The surface this minibinder covers on the small subunit of a Bacillota NAD(P)H nitrite reductase is made mostly of short strands and loops, with hydrophobic side chains, exposed backbone and a few charges. All structures are models, and every change in binding comes from prediction, not measurement.

Target sequence: MLTKIQVARLDEIDRLGARTVTIGDREVAIFRLSDGTVRALENRCPHKAGRLSEGMVCGAAVHCPLHDWKIDLNSGQVREPDHGQVTVYETEIDEKDGAIYISL

Starting binder: STKKEIRRFVYLIAGLYPEMTEEEMIYNMKVFARRFRKEFKSKEIEKEVKKLFKDKKFREKKEKGDLKSLGKEFKKFLREQ

Predicted complex (target, then binder):
């Protein structure tokens, strides 16, 4: 059973921006894409723990700020020539008030 | 000047990520400014990025890969931070 947690509101995150939230010992990055949708990922690059929320976004990917590893924001997969995985959290948006929930 | 500094960083980022769109560049310049404590106003970032993305010389350099050496230097800079 997954637990839904409200982590932000849409109006708190600019398009192409990111917001971080800490849940227990996890830091989660919430990216708002140009189409208005959101992606929630573990805020830790698998290489050297770079904070992905501080990375540059291009397309549907973020570039880790430490060594420019490219992480797919949909799948969490590190793109070639590198490899690895970042946890992706399921997201839901309440259309009435813009609340963003993630499932853990 | 702030204007010249913004333009320099736009060139550096475009050298590293030549497929970056105008909207993405505006976002990434704001992220960059916050990360590196640059006092770039959002309005100035937007103005300068829009101007450069309309500039024929800038667009041609991006398409031809003429900014690759700048991108390599920017990558070094990021690693040294």
């Amino acid at each position: 059973m997954l637990t839904k947690i409200q982590v932000a509101r849409l109006d708190e995150i600019d398009r192409l921006g990111a917001r971080t939230v800490t849940i227990g010992d996890r830091e989660v990055a919430i990216f708002r894409l140009s189409d208005g949708t959101v992606r929630a990922l573990e805020n830790r690059c698998p290489h050297k723990a770079g904070r992905l929320s501080e990375g540059m976004v291009c397309g549907a990917a973020v570039h880790c700020p430490l060594h420019d590893w490219k992480i797919d924001l949909n799948s969490g997969q590190v793109r070639e020539p590198d490899h690895g995985q970042v946890t992706v959290y399921e997201t839901e948006i309440d259309e009435k008030d813009g609340a963003i929930y993630i499932s853990l | 000047s702030t204007k010249k500094e913004i333009r320099r960083f736009v060139y550096l980022i475009a050298g590293l990520y030549p497929e970056m769109t105008e909207e993405e560049m505006i976002y990434n310049m704001k992220v960059f400014a916050r990360r590196f404590r640059k006092e770039f106003k959002s309005k100035e970032i937007e103005k300068e990025v829009k101007k450069l993305f309309k500039d024929k010389k800038f667009r041609e350099k991006k398409e031809k890969g003429d900014l690759k050496s700048l991108g390599k230097e920017f990558k070094k800079f990021l690693r040294e931070q």

At the start, binder helix 2 lies across target L16, G17, M56, V57 and C58, while binder Y17 and K75 reach target D68. Every swap below is in the binder.

## Candidate 1: I13->F, K57->E

I13, in helix 1, rests against target M56, while K57 in helix 4 makes no lasting contact. Predicted binding is essentially unchanged. F13 still meets M56, suggesting that either hydrophobic side chain serves, and the working design stays as it is.

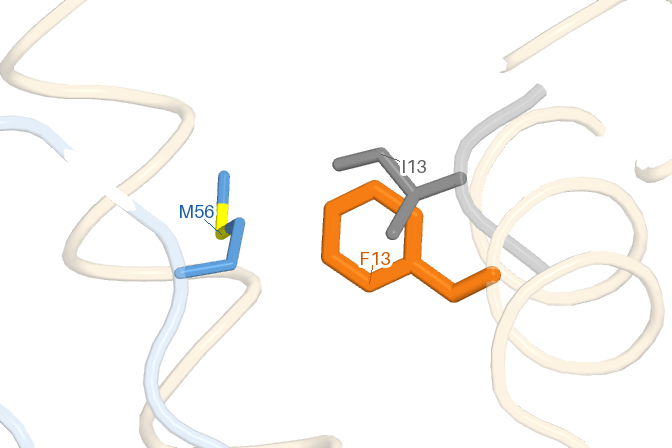
I13->F beside target M56, with the old side chain in gray, the new one in orange and target residues in blue. Dashes in these pictures mark polar contacts in a single prediction; only those that persist from model to model count as bonds in the text.

## Candidate 2: E19->W

Loop residue E19 only grazes target C58. With tryptophan there, the design is a far poorer predicted binder and has no reliable placement on the target. A bulky indole may not suit this loop, though the contacts don't establish why.

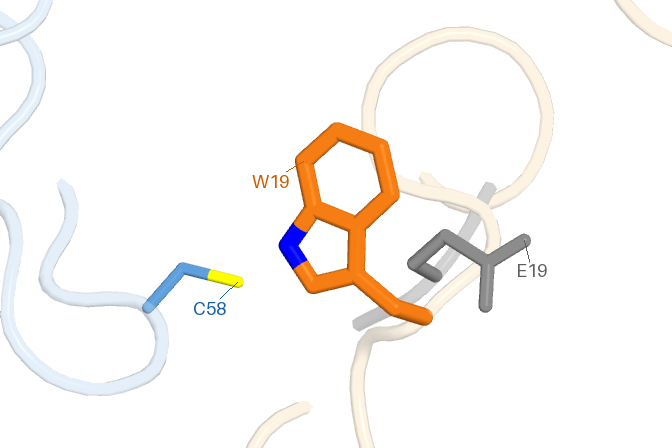
E19->W near target C58.

## Candidate 3: L16->A, E46->Q

Binder L16, in helix 1, brushes target D68, and E46 in helix 3 has no regular partner. The modelled interaction gets stronger, making this the working design. Neither new residue holds a contact. Removing a greasy side chain from beside a carboxylate could help, but the two swaps can't be separated.

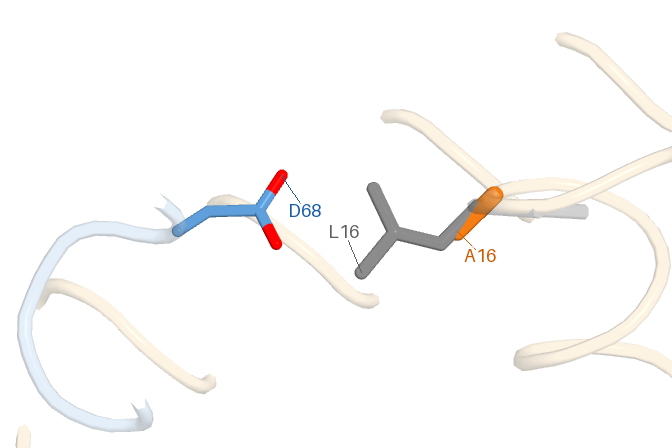
Binder L16->A near target D68.

## Candidate 4: I13->T, F40->M

I13 leans on target M56, whereas loop residue F40 has no consistent contact. This pair is predicted to bind worse. T13 loses M56, and binder Y27, F32 and R35 lose target V57, M56 and P65, respectively. Threonine may be too small and polar to cover the methionine, although F40->M could contribute.

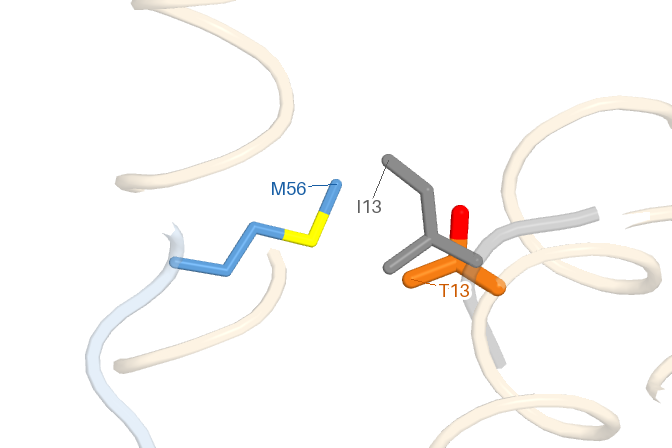
I13->T beside target M56.

## Candidate 5: L67->E

L67 sits in a loop without a stable target contact. The glutamate version is expected to be a stronger binder and becomes the working design. E67 finds no partner either, and binder Y17 loses a contact with target M56, so the contacts leave the gain unexplained.

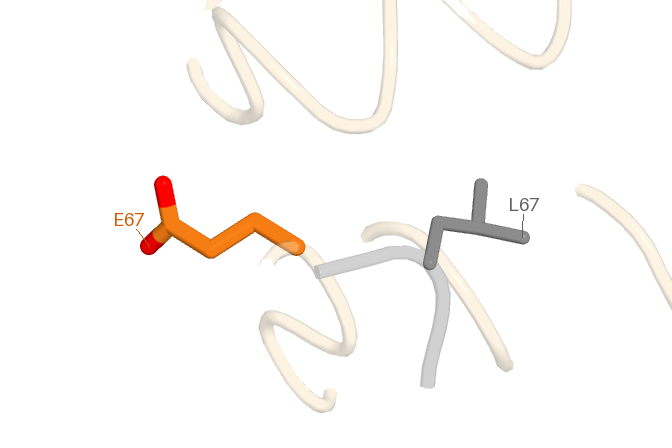
L67->E, with the old binder overlaid on the new pose and no target residue close enough to draw.

## Candidate 6: F9->W, Y11->R, E23->L, K57->E

Of these four, only E23 in helix 2 steadily touches the target, at L16. The result is a much better predicted binder, and all four swaps join the working design.

None of the new side chains keeps a contact. Instead, binder Y17 gains target M56 and C58, binder R35 trades target P65 for E54, and binder F32 leaves M56. The benefit may come from a subtly reseated interface, but no single swap can be credited.

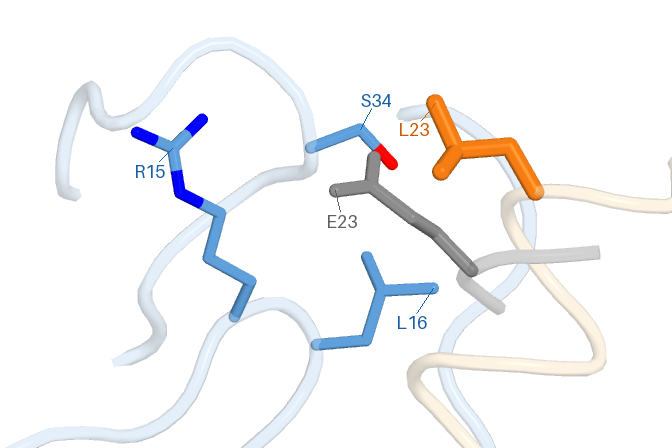
E23->L near target R15, L16 and S34.

## Candidate 7: Y17->R, V31->I

Loop residue Y17 lies against target M56, C58 and H63 and hydrogen-bonds to D68. V31, in helix 2, touches target G17. The modelled interaction gets much weaker. The pose shifts, R17 holds no contact, I31 meets target L16, and binder F74 loses target M56. Arginine could in principle pair with D68, but probably cannot replace the ring's fit.

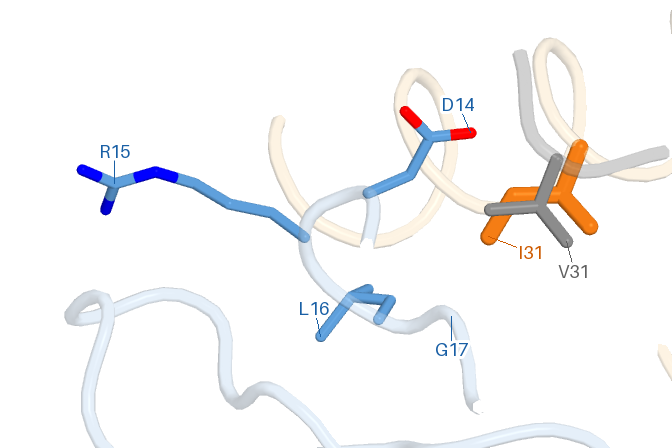
V31->I near target D14, R15, L16 and G17.

## Candidate 8: E19->N, Y27->R, F74->E, R79->Q

E19 skims target C58 and H63, and Y27 in helix 2 covers target R15, L16 and S34. In helix 5, F74 meets target M56, while R79 touches target L66 and makes a backbone-to-backbone hydrogen bond with P65.

This candidate is predicted to bind far worse. R27 finds hydrogen bonds to the backbone of target L16 and G55, Q79 moves to target H67 and D68, and E74 loses M56. Replacing two aromatic rings with charges is a plausible cause.

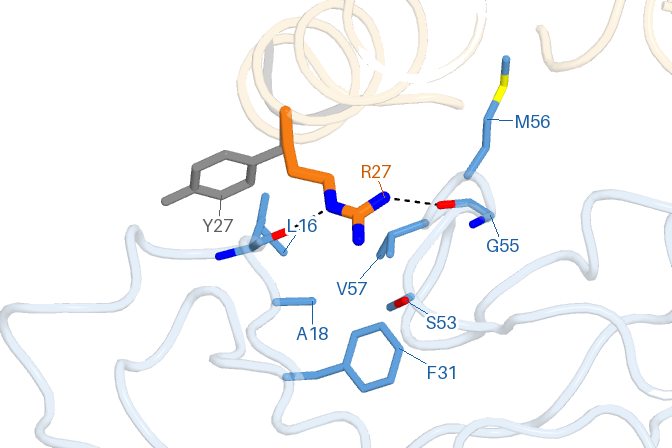
Y27->R among target L16, A18, F31, S53, G55, M56 and V57, with the old binder overlaid on the new pose.

## Candidate 9: Y27->R

Here only Y27, the ring over target R15, L16 and S34, changes. The design is a poorer predicted binder. R27 keeps L16 and hydrogen-bonds to the R15 backbone, but loses S34. A flexible chain probably covers this patch less well, and it brings positive charge near a target arginine.

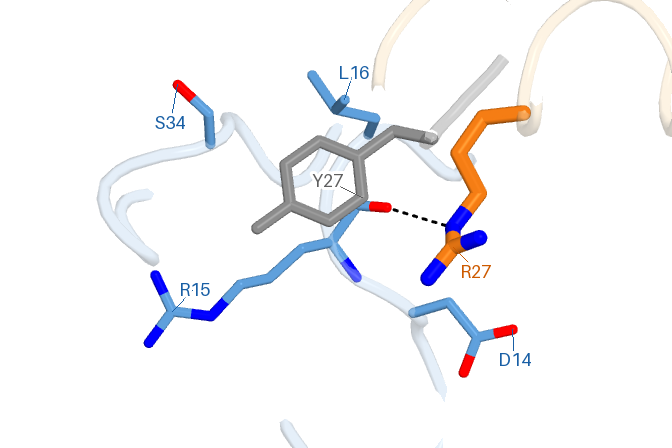
Y27->R near target D14, R15, L16 and S34.

## Candidate 10: Y17->A, V31->I

Y17 spans target M56, C58, H63 and D68, and V31 sits against target G17. Expected binding is far weaker, with no dependable pose. Alanine removes both ring and hydroxyl, a likely cause, though V31->I is shared with candidate 7 and could be hurting both.

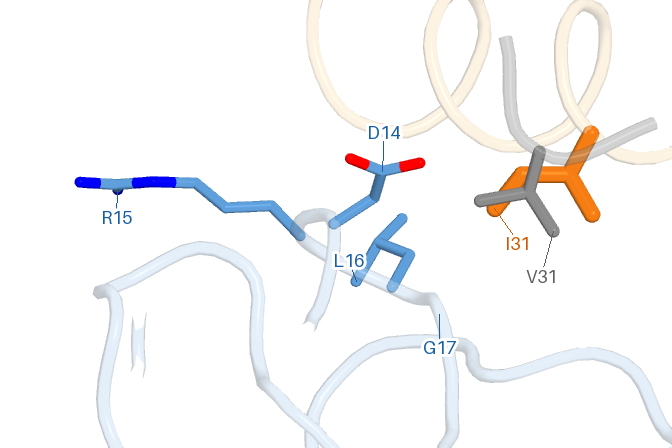
V31->I beside target D14, R15, L16 and G17.

## Candidate 11: E19->F, N28->Y, L78->Y, R79->F

N28, in helix 2, nestles against target L16 and M56 and hydrogen-bonds to the V57 backbone. L78 in helix 5 also touches M56, E19 grazes target C58 and H63, and R79 meets target P65 and L66. The modelled interaction weakens sharply, leaving the placement uncertain. Four new rings may crowd the interface, and position 28 gives up an amide well suited to bonding with backbone.

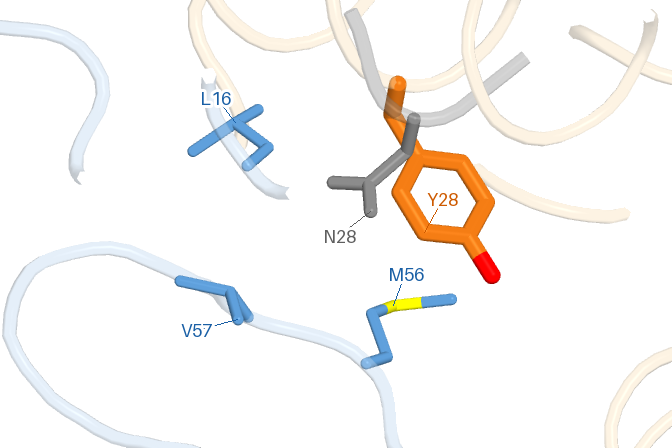
N28->Y near target L16, M56 and V57.

## Candidate 12: Y17->W, R79->E

Y17 bonds to target D68 from its seat on M56, C58 and H63, while R79 lies by target P65 and L66. This is a much poorer predicted binder, and no convincing pose emerges. Tryptophan is aromatic but wider and lacks the hydroxyl, so it may fit badly. The charge reversal at 79 could also matter.

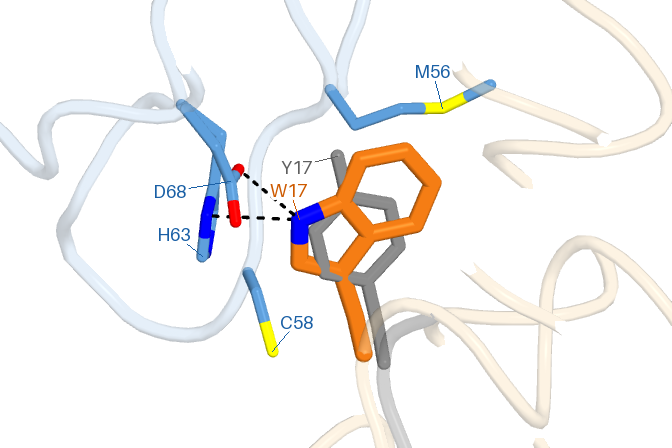
Y17->W among target M56, C58, H63 and D68.

## Candidate 13: R79->A

R79 contacts target L66 and bonds through its backbone to target P65. Predicted binding stays about level, and the working design keeps arginine. A79 only brushes L66 and the hydrogen bond is no longer seen, so these contacts apparently add little.

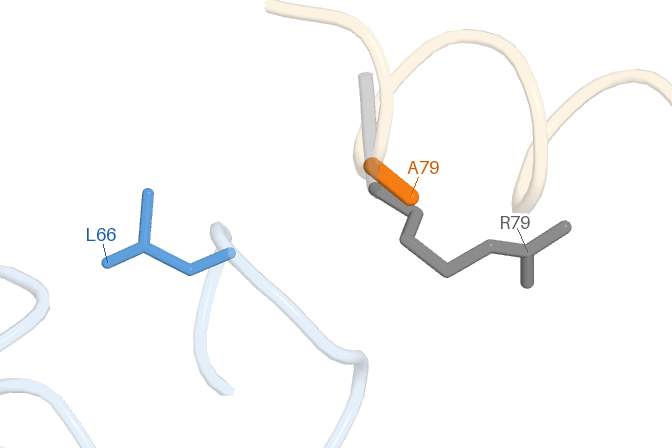
R79->A near target L66, with the old binder overlaid on the new pose.

## Candidate 14: Y17->I, N28->F, R35->N, R79->M

All four make hydrogen bonds: Y17 to target D68, and N28, R35 and R79 to the backbone of target V57, E54 and P65, respectively. The variant is expected to be a far weaker binder, and its position is unresolved. Isoleucine and phenylalanine side chains cannot hydrogen-bond, and asparagine may fall short of E54, so several losses probably add up.

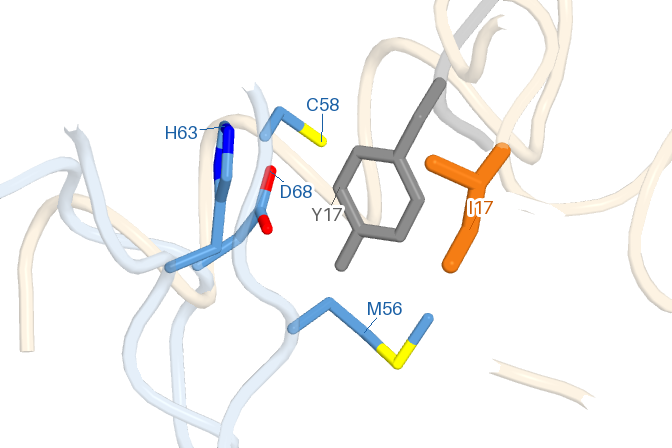
Y17->I near target M56, C58, H63 and D68, with the variant overlaid on the earlier design's pose.

## Candidate 15: Y17->S, P18->E, I45->A, L78->F

Y17 covers target M56, C58 and H63 and bonds to D68, and L78 adjoins M56. P18 and I45 have no steady partners. The design is predicted to bind much worse, without a trustworthy pose. Serine keeps a hydroxyl but likely lacks the reach, and losing the proline may loosen the loop.

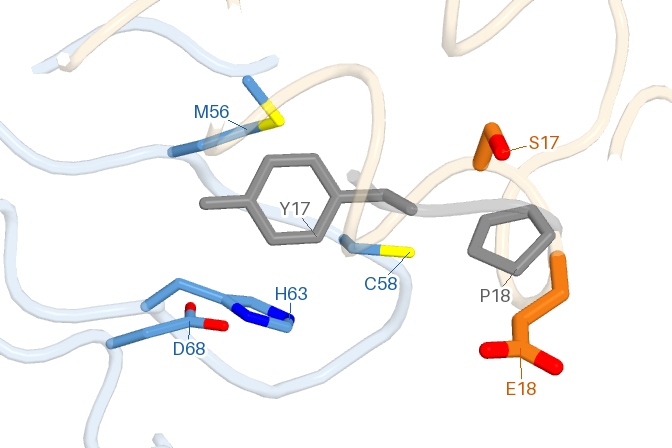
Y17->S and P18->E near target M56, C58, H63 and D68.

## Candidate 16: F74->L

F74 presses against target M56 from helix 5. With leucine, the modelled interaction gets far weaker. L74 loses M56, and firmer contact between binder E19 and target C58 doesn't compensate. Since glutamate also lost M56 here, the ring's reach and its affinity for methionine sulfur probably matter beyond simple hydrophobicity.

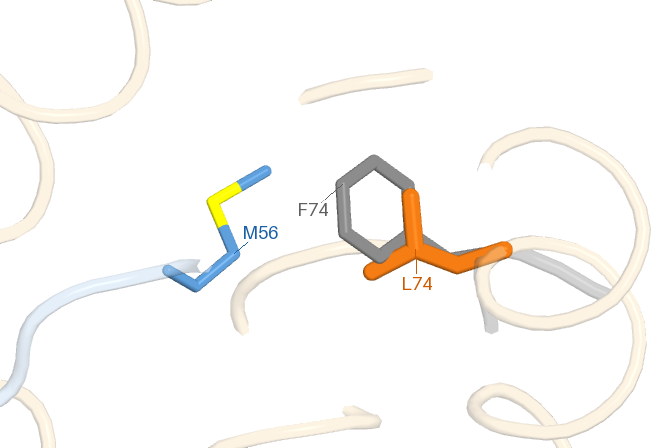
F74->L beside target M56.

## What the predictions favor

The best design overall is candidate 6, a far better predicted binder than the start, with a confidently modelled interface. It carries F9->W, Y11->R, L16->A, E23->L, E46->Q, K57->E and L67->E, none of which leaves a steady target contact at the swapped position.

Final binder: STKKEIRRWVRLIAGAYPEMTELEMIYNMKVFARRFRKEFKSKEIQKEVKKLFKDKEFREKKEKGDEKSLGKEFKKFLREQ

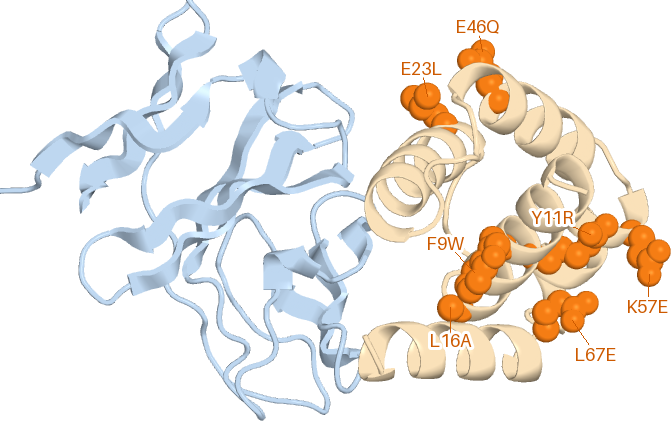
The final complex, with the target in pale blue, the binder in pale orange and side chains that differ from the start as orange spheres.

The predictions favor enclosing target M56 with binder I13, Y17, N28, F74 and L78. Position 13 appears to want a sizeable hydrophobic residue, and single swaps support phenylalanine at 74 and tyrosine at 27, over target L16. Tyrosine at 17 and asparagine at 28 look worth keeping for their combined packing and hydrogen bonds, though neither was changed alone.

Around that core, the model has binder R34 and K75 forming salt bridges with target D14 and D68, and binder E24 and R35 bonding to the backbone of target G59 and E54. Position 79 tolerates alanine. The predictions argue against tryptophan at 19, against smaller or charged replacements for the interface rings and, more tentatively, against bulky aromatics at 28.